Side-chain swaps in a minibinder against a tea pectinesterase inhibitor domain

The starting design was a helical minibinder of 94 residues that lay with its third and fourth helices against a helical face of its target, a pectinesterase inhibitor domain-containing protein from Camellia sinensis.

Target sequence: MKLTKSDWRASDADIRGLTEIAIDLASSKARDILVFNSHRYGSCYKNYQDAIRDLEQTKKLFYDGDYKCIAVKVNDVKEEVRDCKNQFENSVNYSSDRRRWNKEFEILFNVIKVSSKSLYDDSYSSFTRLP

Starting binder sequence: MSEEEREELLRRLREAAEEVARTGSREDLERMQAIFEEVMEAYAGSIEGLLRLAEVVLEIMDEYKDSPEVSDFLRSILRRLAALIRRLLEAARQ

Co-folded model of the target and the binder:
């Protein structure tokens, strides 16, 4: 039998792994978009700089085990992405790639928010410690 | 399959989970498992689809956390989704 420890710890590790993947994917995508905007659409550069900073803070909260605050920080990222989206809706050249990026971000933000809530609820329901 | 058809499968999955949580019956669990197989085939063609499915699985697990039948099944699914997503991400880096 592979599992010799508490089953709930193993289940948290799977959720934690997915949360980490989603944060890393969002960060990678934001960095790629920042580079693109530095050459073509400088008006969004600040939005994605701020989004990257907020995602770095999200990653720190995740490693600190402060899952409760992750949803707030992800909402800050979502606002920066939305502000940039509004600026580009009047631009014709880029709309298909931007729509794909926005859809991918929405999924990633939701995964991060729901998975971190699950991690917080598990830690709250039985324990009060944060790693 | 259209986006509307895929979302209908997700609604059926959520309804099936609700029934398992209410009855705890093997028949309802087998129905949920069968619906999940349809959902997996509809969503497993891309990393985006797998992430959407992971999102829904997490939501259902949260909603029915007091049902061991729902929770145990979905925890096994989540493990498989995380492993598959990681494998596809590794392949995409090549």

The binder's L51, A54, L58, L78 and L89 covered a hydrophobic patch that included the target's I15, L18, L25, L108 and V114. Around it, binder residues E3, D62 and R79 formed salt bridges with target residues K103, K117 and D14, respectively, while the binder's E48 and D62 lay near the target's acidic E104 and D121. All structures and outcomes described here were computed and would need testing by experiment. Each trial was made on, and compared with, the best design so far, called the reference.

The first trial swapped E to P at position 3, and the modelled interface was essentially unchanged. The glutamate, in the first helix, had paired with the target's K103, whereas proline made no lasting contact. That salt bridge appeared dispensable, and the starting design remained the reference.

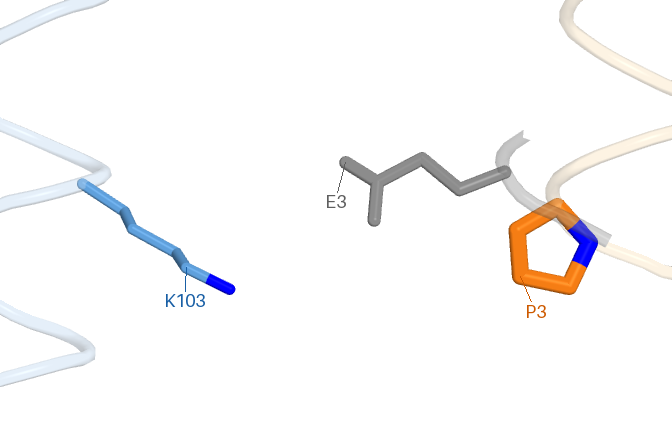
E to P at position 3 beside target K103, with the old side chain in gray, the new one in orange and the target in blue. The close-ups each come from a single predicted structure, whose polar contacts are dashed; the text follows the consensus of the predictions, so the two can differ.

Trial 2 combined E to D at position 48 with R to L at position 79, and the modelled interface deteriorated. The shorter D48 no longer packed against the target's E104 and I107, yet kept its negative charge near E104. L79 still touched the target's D14 but could not form a salt bridge. The binder also shifted, and its L89 left the target's L25. The cost could not be assigned to either swap alone.

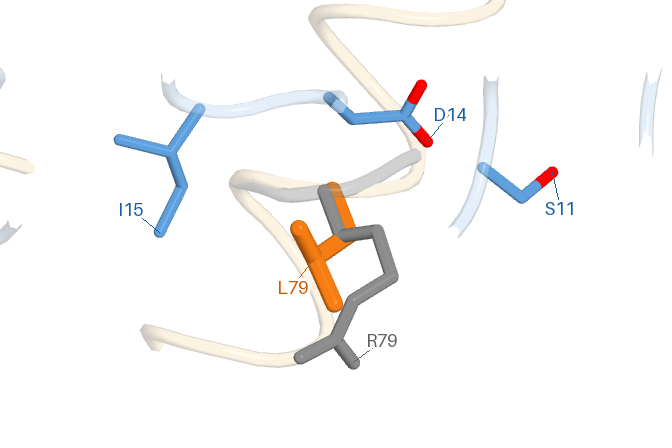
R to L at position 79 near target S11, D14 and I15, with the old binder laid onto the new pose.

With L to I at position 58 and D to E at position 62, the modelled interface improved in trial 3. The binder settled differently, with I58 keeping the target's V114 and S115 but releasing I15. The longer E62 exchanged the salt bridge to the target's K117 for packing and a hydrogen bond with S118, although it lay near the acidic D121 and D122. The new bond may have helped, but the swaps were not tested separately. Both entered the reference.

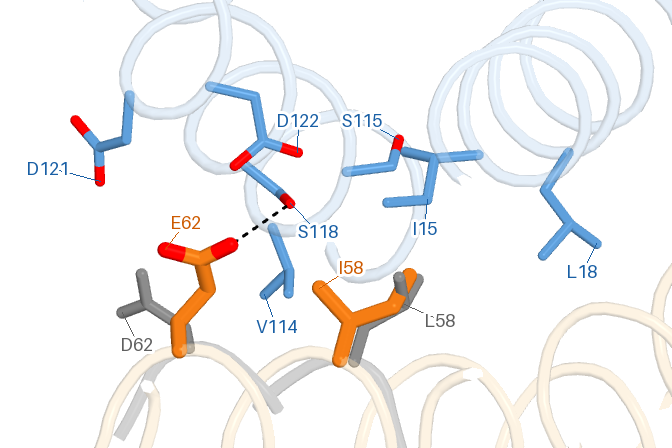
L to I at position 58 and D to E at position 62, with target residues including I15, V114, S115, S118 and D121.

In trial 4, R to Y at position 79 made the modelled interface deteriorate sharply. Arginine had reached from the fourth helix to pair with the target's D14, and with tyrosine the binder could not be placed reliably. A bulky, neutral ring was probably a poor substitute for that charge pairing.

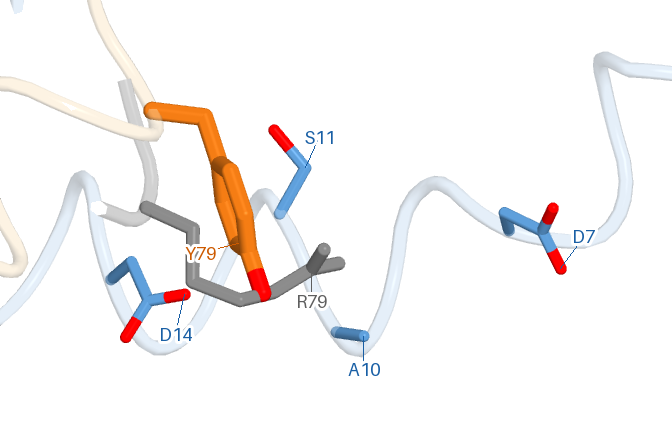
R to Y at position 79, with target D7, A10, S11 and D14.

Trial 5 swapped R to M at position 86, and the modelled interface deteriorated. Methionine kept contact with the target's I21 and added L18, but the binder moved. Its E48 gained a salt bridge to the target's K103, while A54 lost the target's L18, E59 lost V114, and E62 lost its hydrogen bond to S118. These losses plausibly outweighed the gains.

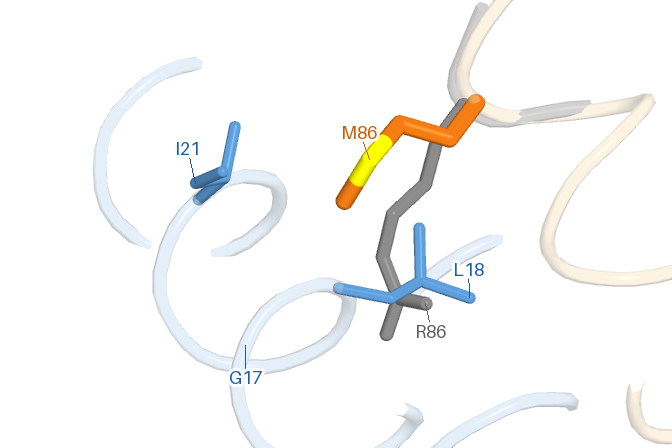
R to M at position 86 near target G17, L18 and I21, with the old binder superposed on the new pose.

The modelled interface deteriorated after V to G at position 56 in trial 6. Neither residue held a steady contact with the target, though the binder repositioned, bringing its R52 onto the target's I107 and its R75 into a salt bridge with D122. Those gains did not explain the result; the flexibility of glycine may have unsettled the third helix.

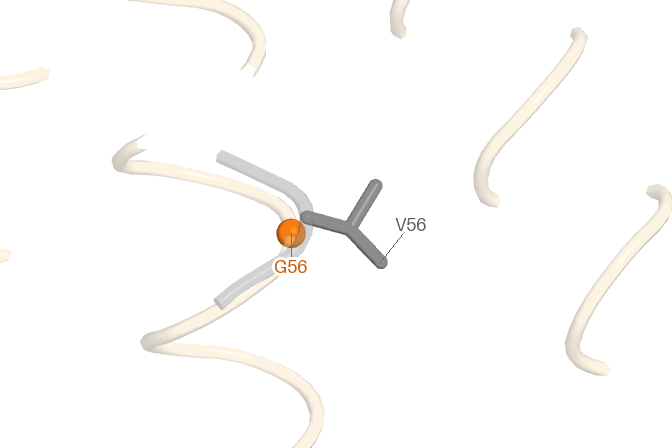
V to G at position 56, with no target residue near enough to be drawn.

Trial 7 changed I to L at position 85, and the modelled interface deteriorated. Isoleucine had rested against the target's I21, whereas leucine only grazed L18 and I21. Elsewhere, binder L78 lost the target's L18 and binder L51 gained L108. Since the two side chains are the same size, their branching seemed to matter.

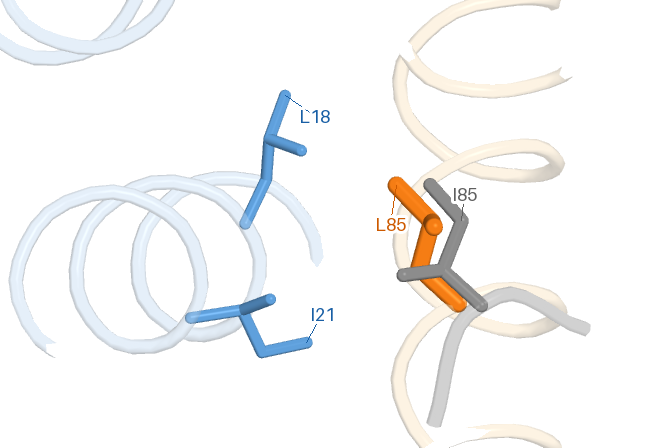
I to L at position 85, with target L18 and I21.

In trial 8, S to M at position 71 improved the modelled interface greatly. Neither side chain, in the fourth helix, steadily touched the target, so the effect was presumably indirect. Binder E55 gained packing against the target's V114 and binder L78 against D14, while R86 lost the target's I21. Methionine favors helices more than serine does and may have steadied the binder's own fold. The swap was carried forward.

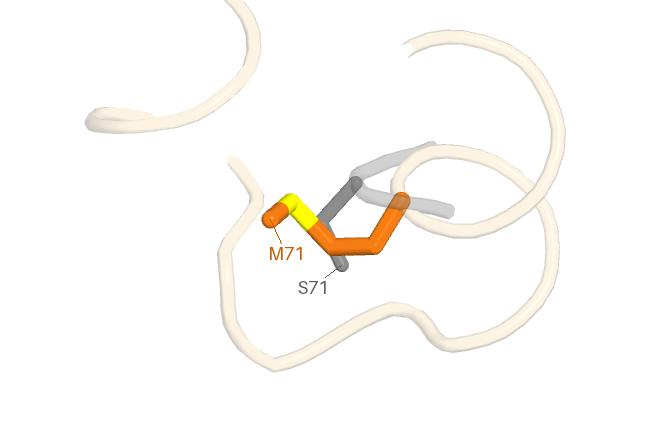
S to M at position 71, with no target residue within drawing range.

Trial 9 swapped E to K at position 62, and the modelled interface deteriorated severely. Glutamate had hydrogen-bonded to the target's S118, and the lysine variant had no dependable placement. Although a positive charge might have seemed suited to the target's nearby D121, the result suggested that the fit at S118 mattered more than relieving that repulsion.

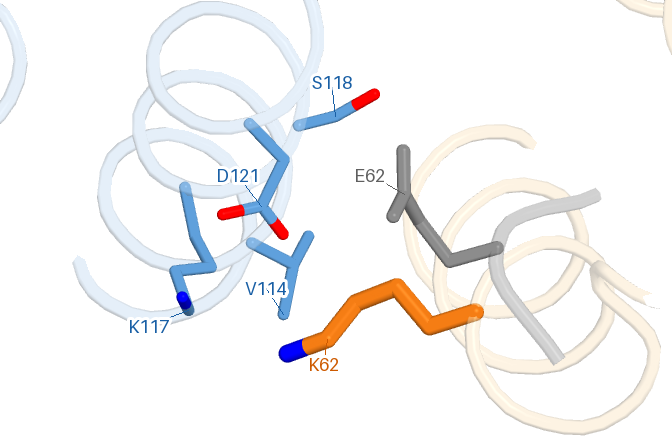
E to K at position 62, with target V114, K117, S118 and D121.

After E to I at position 59 in trial 10, the modelled interface deteriorated markedly. Glutamate had lain against the target's V114, which isoleucine scarcely reached. The binder shifted, with E55 leaving the target's V114 and L78 leaving D14, although R52 gained the target's I107. Reach appeared more useful here than hydrophobicity.

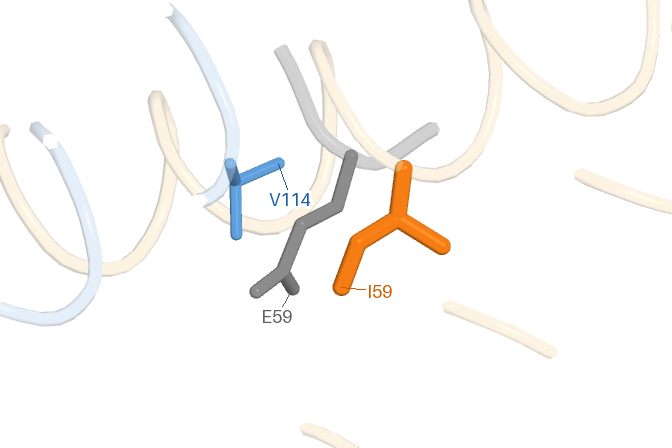
E to I at position 59, beside target V114.

Trial 11 swapped R to E at position 52, and the modelled interface deteriorated steeply. Both residues only brushed the target's I107, but binder E62 lost its hold on the target's S118 and binder L78 lost D14. The local contact offered no explanation. Another acid on an already acidic helix, facing a target with acids of its own, may have been unfavorable.

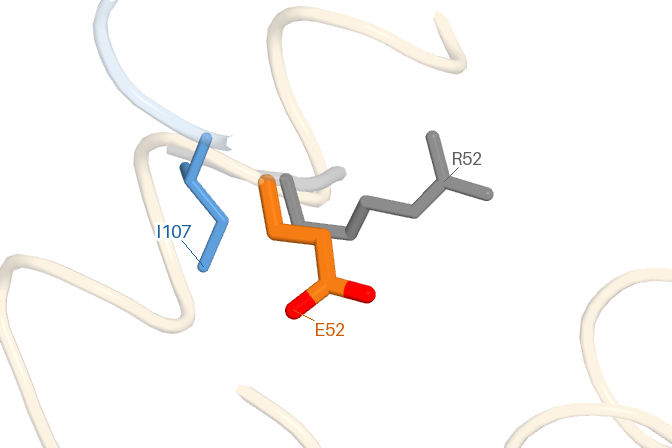
R to E at position 52, beside target I107.

The swap of L to F at position 89 in trial 12 left the modelled interface much as it was. Leucine had touched the target's L25, and the larger ring spread across I21, D24 and L25. Binder E3, I47 and I85 also gained contacts with the target's K103, L25 and L18, respectively. The wider coverage brought no predicted advantage, and leucine stayed.

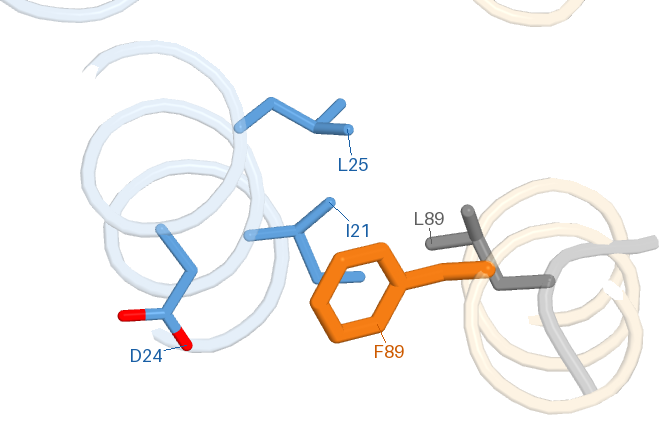
L to F at position 89, with target I21, D24 and L25.

In trial 13, R to H at position 75 caused the modelled interface to deteriorate greatly. Histidine packed against the target's S11 as arginine had, while binder E55 lost the target's V114. So modest a change in contacts hardly accounted for the outcome. Arginine's length and positive charge may have suited the region around the target's D7 and D14.

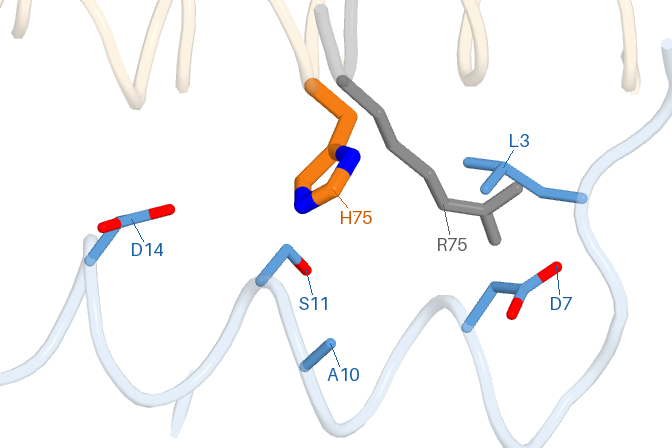
R to H at position 75, with target L3, D7, A10, S11 and D14.

Trial 14 swapped E to I at position 48, and the modelled interface improved. Glutamate had touched the target's I107 while holding a negative charge near E104. Isoleucine packed against E104, I107 and L108, probably replacing repulsion with a hydrophobic fit. Farther away, binder K65 met the target's W8 and binder R75 packed against D7, an acid that the binder's D72 also approached. This design became the reference.

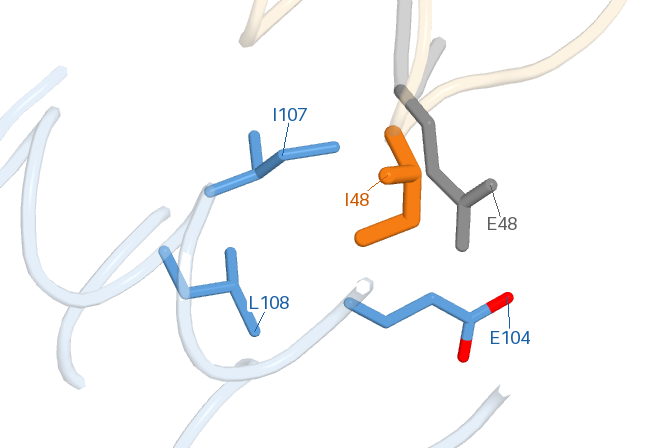
E to I at position 48, with target E104, I107 and L108.

When trial 15 paired L to A at position 51 with R to K at position 75, the modelled interface deteriorated. Leucine had packed against the target's V111, whereas the small alanine only skimmed I107, L108 and V111. Lysine lost arginine's packing and salt bridge with the target's D7 and hardly reached S11. A new hydrogen bond from binder E55 to target N110 evidently did not compensate. Either swap, or both, could have been responsible.

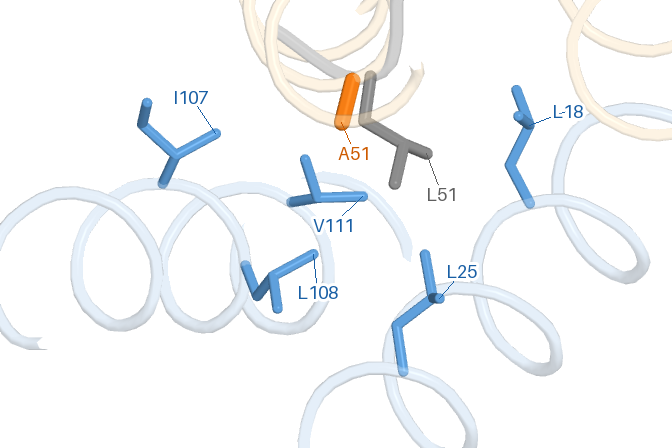
L to A at position 51, with target L18, L25, I107, L108 and V111.

The modelled interface held steady with E to A at position 55 in trial 16. Alanine kept the target's V111 and V114 but gave up N110, and binder R75 lost its salt bridge to the target's D7. Neither lost contact seemed essential, and the reference stood.

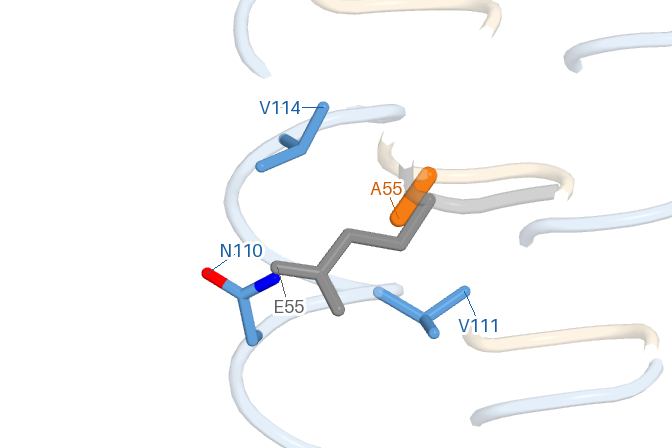
E to A at position 55, with target N110, V111 and V114.

Trial 17 swapped R to L at position 52, with little effect on the modelled interface. Leucine, like arginine, made only glancing contact with the target's I107, while binder K65 and R75 parted from the target's W8 and D7. Tolerance of a neutral residue suggested that glutamate had done its harm here by adding negative charge, more than by removing arginine. The swap was not kept.

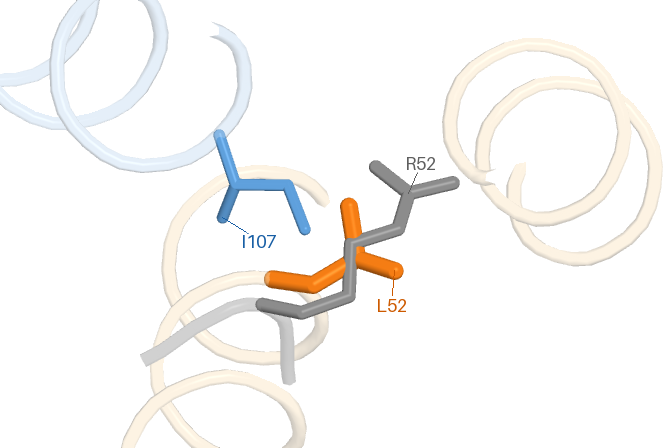
R to L at position 52, beside target I107.

In trial 18, K to R at position 65 left the modelled interface about the same. From a binder loop, either long, basic side chain lay against the target's W8, apparently equally well, and lysine was retained.

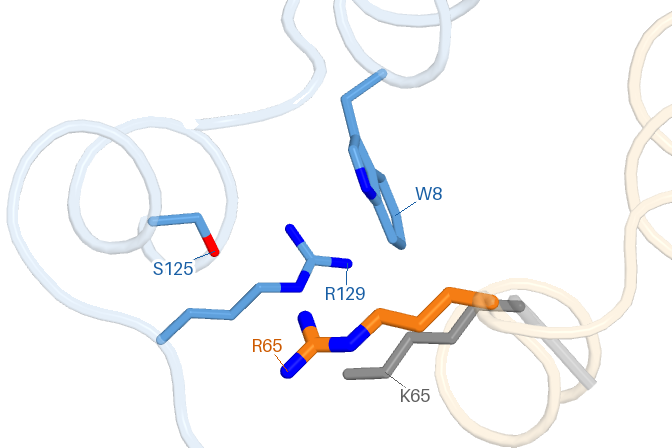
K to R at position 65, with target W8, S125 and R129.

The best design overall was therefore that of trial 14, carrying E to I at position 48, L to I at position 58, D to E at position 62 and S to M at position 71. Its modelled interface was greatly improved over the start and was predicted with confidence.

Final binder sequence: MSEEEREELLRRLREAAEEVARTGSREDLERMQAIFEEVMEAYAGSIIGLLRLAEVVIEIMEEYKDSPEVMDFLRSILRRLAALIRRLLEAARQ

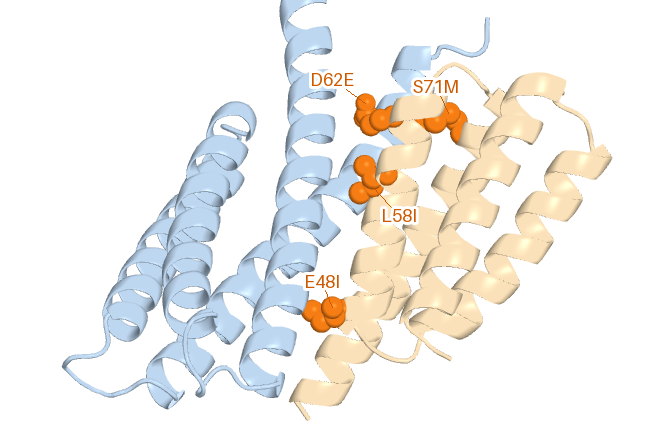
The final complex, with the target in pale blue, the binder in pale orange and the side chains that differ from the start as orange spheres.

Taken together, the predictions favored a binder whose third and fourth helices covered the target's hydrophobic patch with closely fitting side chains. On the third helix, this meant isoleucine rather than an acid at position 48, against the target's E104, I107 and L108, and probably leucine at 51 against V111. It also meant glutamate at 59 against the target's V114, and the jointly tested I58 and E62 along V114, S115 and S118. On the fourth helix, L78, A82, I85 and L89 covered the target's I15, L18 and I21, while arginine was preferred at 75 and 79, near the target's acidic D7 and D14. Away from direct contact, the predictions favored methionine over serine at 71 and valine over glycine at 56, and positions 3, 55, 65 and 89 tolerated the swaps tried. They argued most strongly against glutamate at 52, isoleucine at 59, lysine at 62, histidine at 75 and tyrosine at 79, and also against leucine at 85 and methionine at 86.